Antibody swaps against a Bacillus subtilis MerR-type domain

The target is the MerR-type helix-turn-helix domain of the multidrug-efflux transporter 1 regulator from Bacillus subtilis. The site comprises two strands, the loop between them and part of a helix.

Target sequence: YYSIGEVSKLANVSIKALRYYDKIDLFKPAYVDPDTSYRYYTDSQLIHLDLIKSLKYIGTPLEEMKKAQDL

Starting antibody Fv: VH: EVQLVESGGGLVQPGGSLKLSCAASGFTFSNYIINWVRQAPGKGLEWVARILDKKQEYDTYYADSVKDRFTISRDDSKNTAYLQMNNLKTEDTAVYYCARVDPRTREGFDYWGQGTLVTVSS VL: QTVVTQEPSLTVSPGGTVTLTCGSSTGAVTTGNMPNWVQQKPGQAPRGLIGSTNKRFSGTPARFSGSLLGGKAALTLSGVQPEDEAEYYCLLGYGYTRVFGGGTKLTVL

Folding the sequences together gives this model.
């Protein structure tokens, strides 16, 4: 697992943005620690996050970005 | 000596507001998660809210029963957490406890305060 | 709504063994729910006993042990003492939220 801080550094995405993606169901952590509410992500999720960044950069609507992750 | 002391409880009418404080000492406050837990008279415990540590940018979470009415906050320079309670209802009548969680050990609520009573009644 | 269920009351003789259980309306309880156990004696603030399913906090007597049992969190008291008469709450995590059980009143007689 990668912490939200580690994902933020590796993917160059702010922690605030990652929280927002979770809130709107665009990019959810693989695990949330119930005692701390800390977010953790898998290696495969970093690949999905790169896709989200690319789709967002070209102006892809939110619903199309969610559809692309389901595949 | 680790210590948590709640204050700010009292009697308030329905629809009113109160702000609770949780004053901490004996530990590095900015490293800890703070929770509010309440207990209605003669009833069980109910988790209310939490605010994360400084490294997590003080993110906040709430029980559904208090969402949009209660706001948890903290001031690490004063070693104090707060619970702002708005639009109070009679079912909010309870003793309010604060408790800490060490995010490094992830073992749960190790230290609790003694509580402060909030009474919501006409 | 997520409900966490405990036995309302249990009775045990001094020196006996008793197991309190904590079930979830969402399914089997796992270590992922990070079960906590909290003791509260009459007129007192709650006291943490066990976190992370089975980890005793400092000052928790060795007669208290935590486990997972039959899809529930469990608190086992072995060699029960009269001072163990109290209410015991379990706390389960669900993502970003926490839910307490209704509490078990343990009577020692």

All structures and outcomes here come from computed predictions, not measurements. Antibody residues are marked HC (heavy chain) or LC (light chain) and numbered sequentially along each chain; unmarked residues are the target's.

At the start, HC Arg50, HC Arg106, LC Met34 and LC Arg98 surround the target's acidic turn, Asp33 to Ser37. CDR-H2 meets Arg19 and Tyr38, while LC Tyr96 reaches Asp22 and Arg39. Each variant is built on the incumbent, the best design so far, and compared with it.

1. Suppose the starting design acquires aspartate in place of HC Asn31, glutamate in place of HC Gln56, glutamine in place of HC Asp59 and lysine in place of LC Met34. Which way does predicted binding move? Result: upward, making this the incumbent. LC Lys34 keeps methionine's packing against Pro34 and Asp35 and adds salt bridges to Asp33 and Asp35. HC Glu56 gains a salt bridge to Arg19, HC Gln59 gives up those to Arg19 and Arg39, and HC Asp31 makes no lasting contact. The new charge pairs may help, but no swap is isolated.

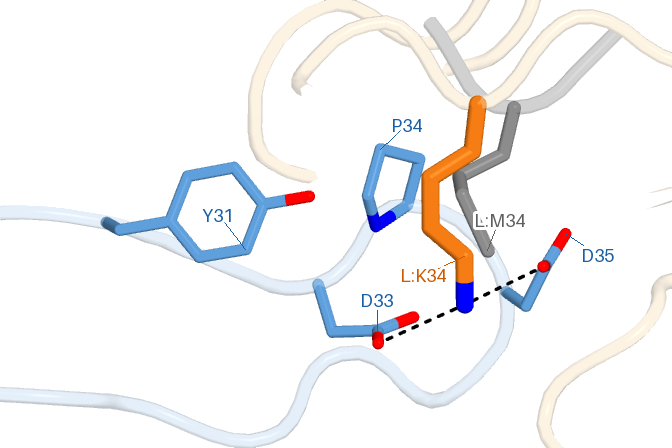
Lysine in place of LC Met34 near target Asp33, Pro34 and Asp35, with the old side chain gray, the new one orange and target residues blue. These views use one predicted model apiece and draw its polar contacts as dashes; the text follows the consensus of the predictions, so the two can differ.

2. With threonine in place of HC Leu52, is the antibody predicted to bind less or more avidly? Result: far less avidly. Leucine rests against Ser37, and the variant cannot be reliably placed on the target. Shorter, more polar threonine probably fills that space poorly.

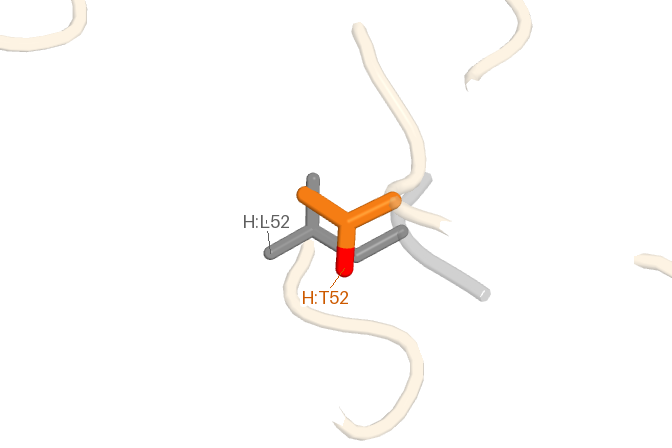
Threonine in place of HC Leu52, with the old binder overlaid on the new pose.

3. Serine in place of HC Asp31, glutamine in place of HC Glu56, aspartate in place of HC Gln59 and serine in place of HC Glu107: gain, loss or wash? Result: a predicted wash, so the incumbent stays. HC Gln56 loses the salt bridge to Arg19, while HC Asp59 restores bridges to Arg19 and Arg39, perhaps compensating. The other two positions make little or no contact.

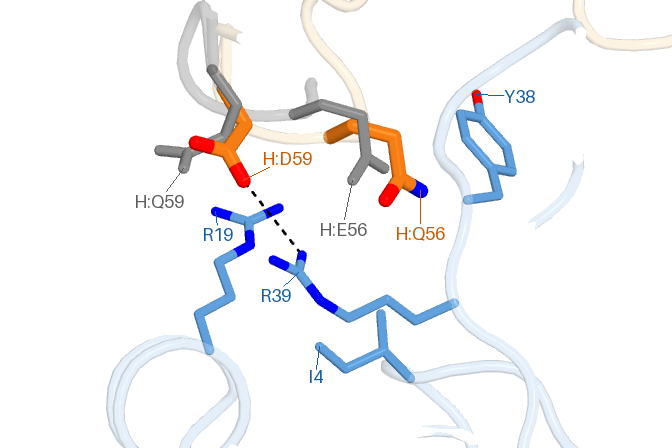
Glutamine in place of HC Glu56 and aspartate in place of HC Gln59, near target Arg19, Tyr38 and Arg39.

4. Do isoleucine in place of HC Val101 and aspartate in place of HC Glu107 make a poorer predicted binder? Result: yes, slightly. As before, the first position lies against Asp35 and the second only grazes it. Small losses elsewhere, including the bridge from HC Glu56 to Arg19, may explain the dip.

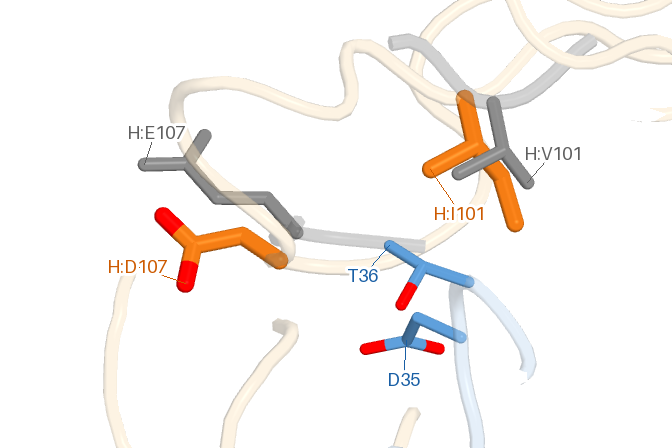
Isoleucine in place of HC Val101 and aspartate in place of HC Glu107, near target Asp35 and Thr36.

5. If the incumbent takes tyrosine in place of HC Arg50, where does modelled binding go? Result: sharply downward. Arginine hydrogen-bonds to Ser37 and the Pro34 backbone while lying against Asp35. Tyrosine yields no dependable pose, plausibly because a rigid, neutral ring cannot reproduce those bonds.

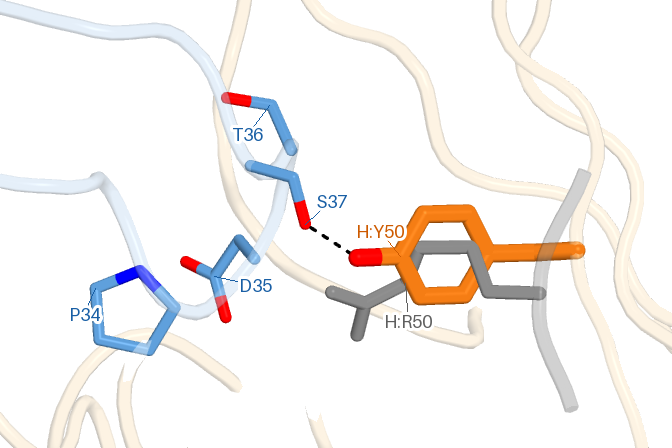
Tyrosine in place of HC Arg50, near target Pro34, Asp35, Thr36 and Ser37.

6. Does tyrosine in place of LC Lys34 make predicted binding less or more avid? Result: much less avid. Lysine pairs with Asp33 and Asp35, whereas the variant has no convincing pose. The ring may be too bulky beside this turn.

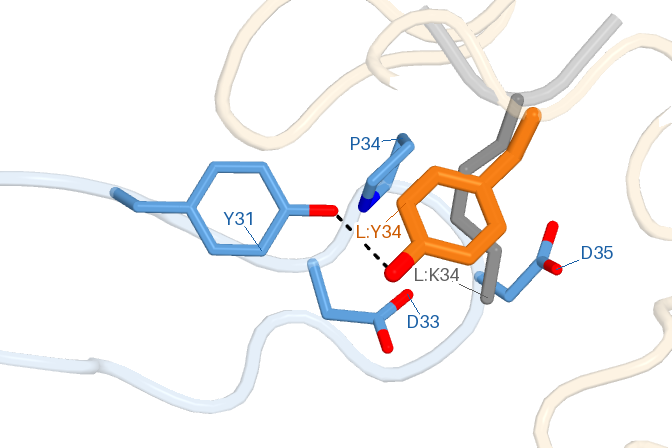
Tyrosine in place of LC Lys34, near target Tyr31, Asp33, Pro34 and Asp35.

7. Aspartate in place of HC Gln59, glycine in place of HC Arg106, aspartate in place of LC Lys34 and glycine in place of LC Asn54: gain, loss or wash? Result: a large predicted loss. The swaps remove the arginine that meets Thr36 and Tyr40 and put an acid where lysine faces two target aspartates. Repulsion is plausible, but the pose is too uncertain to show it.

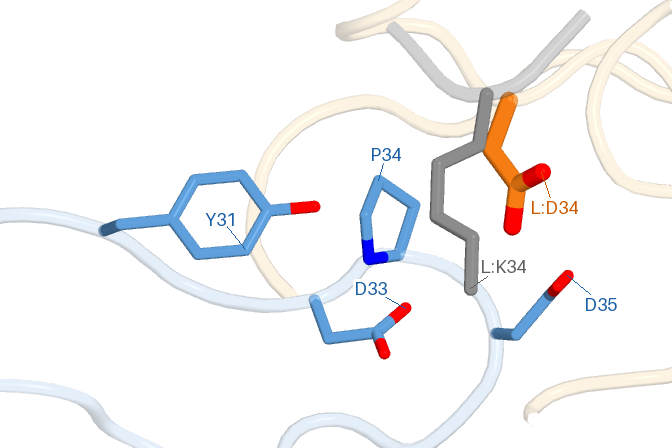
Aspartate in place of LC Lys34, near target Asp33, Pro34 and Asp35.

8. Is the variant with glycine in place of LC Tyr96 a poorer predicted binder? Result: yes, far poorer. Tyrosine hydrogen-bonds to Asp22 and Arg39 and nestles against Val32, Ser37 and Arg39. Glycine has no side chain to do either job, which likely explains why no reliable complex emerges.

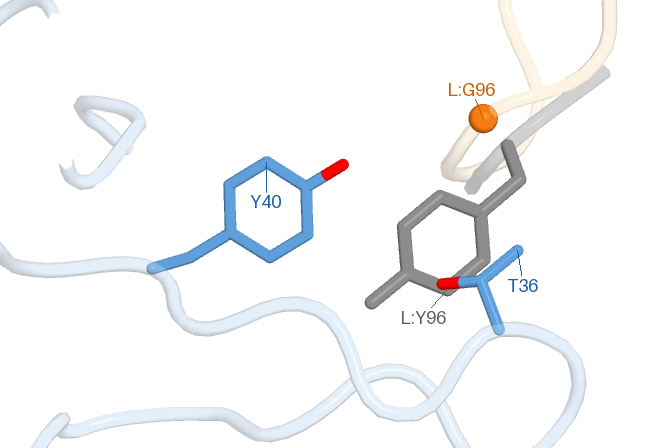
Glycine in place of LC Tyr96, with target Thr36 and Tyr40 and the old binder overlaid on the new pose.

9. Given isoleucine in place of HC Val101 and glutamine in place of LC Arg98, which way does computed binding move? Result: slightly upward, and both swaps carry forward. Isoleucine keeps valine's contact with Asp35. Glutamine trades a salt bridge to Asp35 for hydrogen bonds to Asp35 and the Pro34 backbone. Those bonds may suit the turn, though neither swap is tested alone.

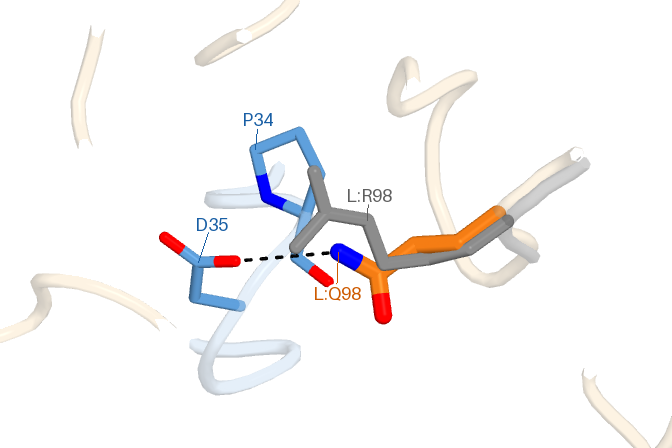
Glutamine in place of LC Arg98, near target Pro34 and Asp35.

10. With glutamate in place of HC Asp53, is the antibody expected to bind less or more avidly? Result: more avidly, and this becomes the incumbent. Both acids hydrogen-bond to Tyr38, and two contacts elsewhere disappear, so the contacts do not explain the gain. Glutamate's longer reach may allow better bond geometry.

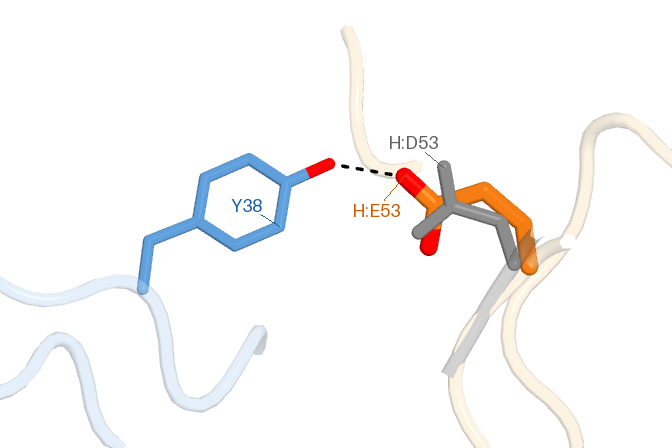
Glutamate in place of HC Asp53, near target Tyr38.

11. Threonine in place of HC Pro103, serine in place of HC Glu107, aspartate in place of LC Lys34 and lysine in place of LC Gly95: gain, loss or wash? Result: a large computed loss. LC Asp34 sets a negative charge beside Asp33 and Asp35, where lysine forms salt bridges, and HC Thr103 mostly loses proline's contact with Tyr38. Either could outweigh the new packing of LC Lys95 against Val32.

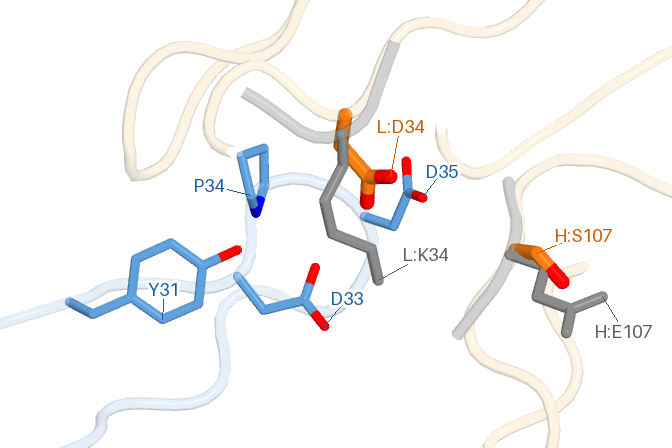
Aspartate in place of LC Lys34 and serine in place of HC Glu107, near target Asp33, Pro34 and Asp35.

12. Do threonine in place of HC Ile101 and aspartate in place of LC Asn33 give a poorer modelled binder? Result: yes, much poorer. In the incumbent, isoleucine lies against Asp35 and asparagine just brushes Pro34. Lost packing or extra negative charge near the acidic turn could be responsible, but the variant offers no trustworthy pose to check.

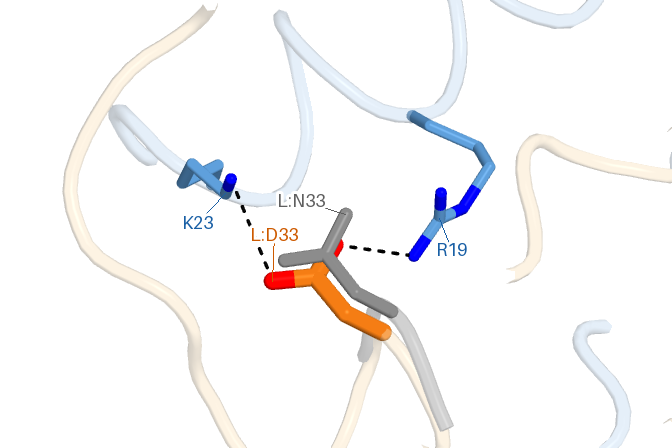
Aspartate in place of LC Asn33, with target Arg19 and Lys23 and the old binder overlaid on the new pose.

13. Suppose the incumbent acquires aspartate in place of HC Glu53, aspartate in place of HC Gln59, tyrosine in place of LC Lys34 and arginine in place of LC Gln98. Where does predicted binding go? Result: steeply downward, with no credible pose. Three swaps restore starting residues. The tyrosine, which displaces lysine's salt bridges, is the leading suspect because it is damaging alone in variant 6.

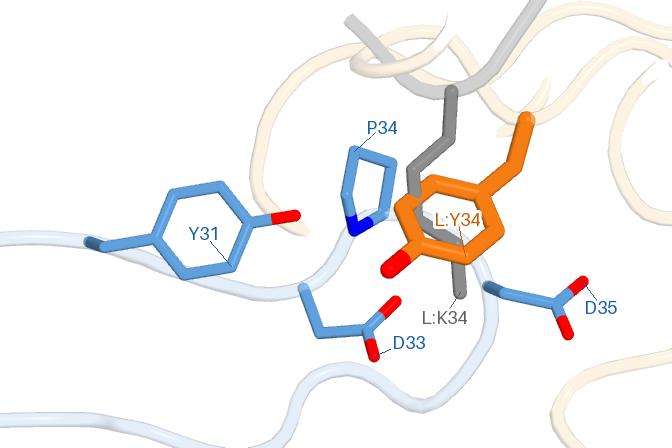
Tyrosine in place of LC Lys34, near target Asp33, Pro34 and Asp35.

14. Is modelled binding less or more avid with glycine in place of HC Arg106, asparagine in place of LC Thr31, aspartate in place of LC Lys34 and serine in place of LC Gly95? Result: less avid. LC Asp34 again faces like charges at Asp33 and Asp35, and HC Gly106 loses arginine's contacts with Thr36 and Tyr40. Both may contribute, while the other two positions hardly engage the target.

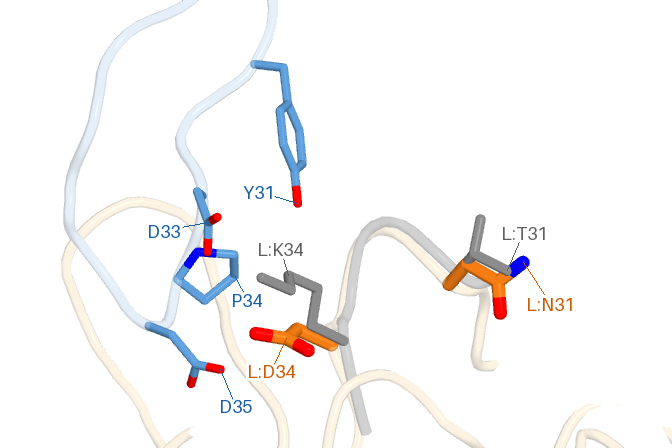
Aspartate in place of LC Lys34 and asparagine in place of LC Thr31, near target Tyr31, Asp33 and Asp35.

15. Serine in place of HC Asp31, methionine in place of HC Ile34, histidine in place of HC Glu56 and serine in place of LC Lys34: gain, loss or wash? Result: a predicted loss. HC His56 exchanges the Arg19 salt bridge for hydrogen bonds to Tyr38 and the Arg19 backbone. LC Ser34 hydrogen-bonds to Asp35 but lacks lysine's bridges and reach to Asp33. The other two positions make no lasting contact, and the cause cannot be assigned to one swap.

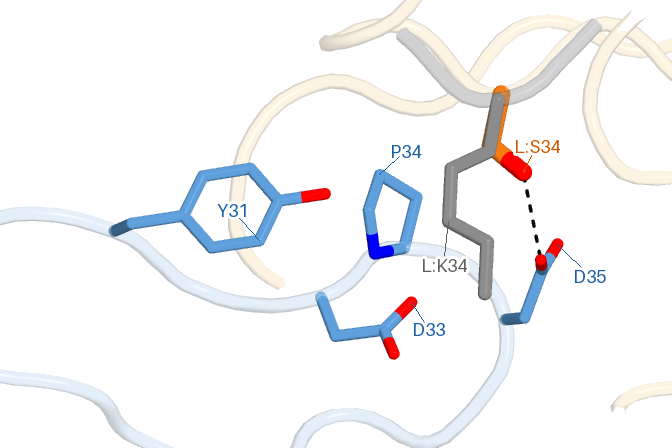
Serine in place of LC Lys34, near target Asp33, Pro34 and Asp35.

16. Does leucine in place of LC Lys34 make a poorer predicted binder? Result: no, a roughly equivalent one, and the incumbent keeps lysine. Leucine loses both salt bridges but sits against Pro34 and Asp35. This suggests that aliphatic packing can serve here as well as positive charge.

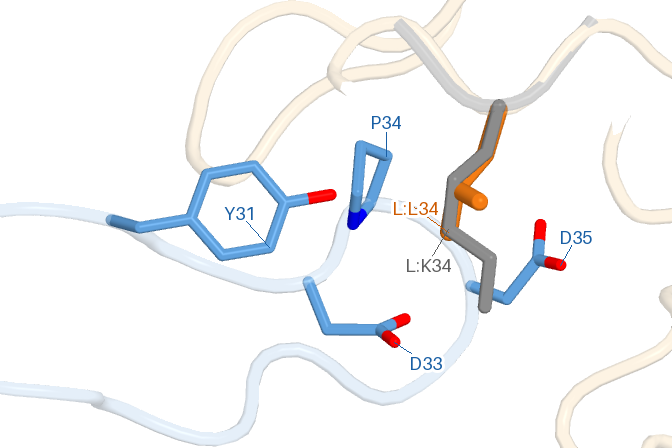
Leucine in place of LC Lys34, near target Asp33, Pro34 and Asp35.

17. With glutamine in place of HC Glu56, which way does expected binding move? Result: it stays about flat, and the swap is not kept. Glutamine still rests against Tyr38 but loses the Arg19 salt bridge. That bridge seems dispensable, perhaps because HC Glu57 also pairs with Arg19.

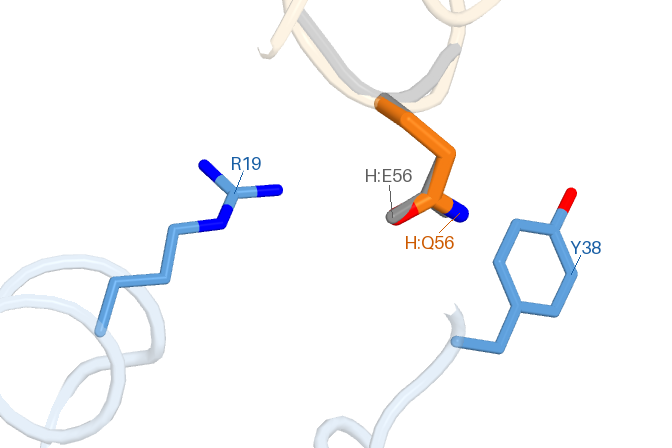
Glutamine in place of HC Glu56, near target Arg19 and Tyr38.

The best design is variant 10, predicted to bind far better than the start, with moderate confidence in its modelled interface. Its accumulated changes are HC Asp31, HC Glu53, HC Glu56, HC Gln59, HC Ile101, LC Lys34 and LC Gln98.

Final sequence: VH: EVQLVESGGGLVQPGGSLKLSCAASGFTFSDYIINWVRQAPGKGLEWVARILEKKEEYQTYYADSVKDRFTISRDDSKNTAYLQMNNLKTEDTAVYYCARIDPRTREGFDYWGQGTLVTVSS VL: QTVVTQEPSLTVSPGGTVTLTCGSSTGAVTTGNKPNWVQQKPGQAPRGLIGSTNKRFSGTPARFSGSLLGGKAALTLSGVQPEDEAEYYCLLGYGYTQVFGGGTKLTVL

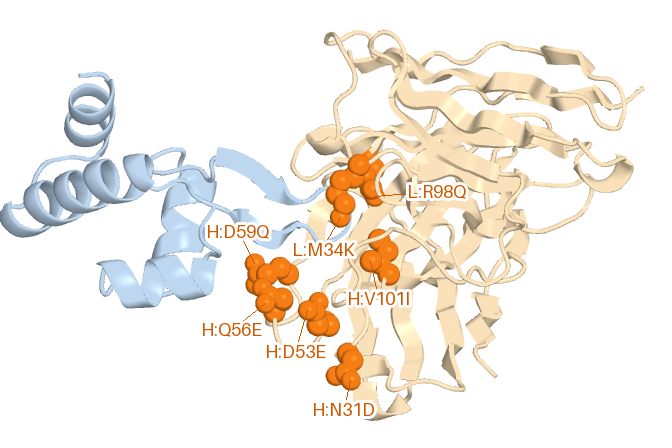
The whole final complex, with the target pale blue, the binder pale orange and side chains that differ from the start as orange spheres.

What does this target want from a binder? The predictions favor keeping HC Arg50 to hydrogen-bond with the turn, HC Leu52 to pack against Ser37 and Tyr38, and LC Tyr96 to span Asp22, Val32 and Arg39. The one replacement tried at each is very costly. They also prefer glutamate to aspartate at HC 53, facing Tyr38.

Beside the acidic turn, they favor lysine or leucine at LC 34 and, slightly, HC Ile101 together with LC Gln98. Near Arg19 they are more tolerant, accepting glutamate or glutamine at HC 56.

They disfavor tyrosine at LC 34. On the weaker evidence of combined swaps, they also argue against aspartate or serine there, an acid at LC 33, threonine at HC 101, and removing HC Pro103 or HC Arg106.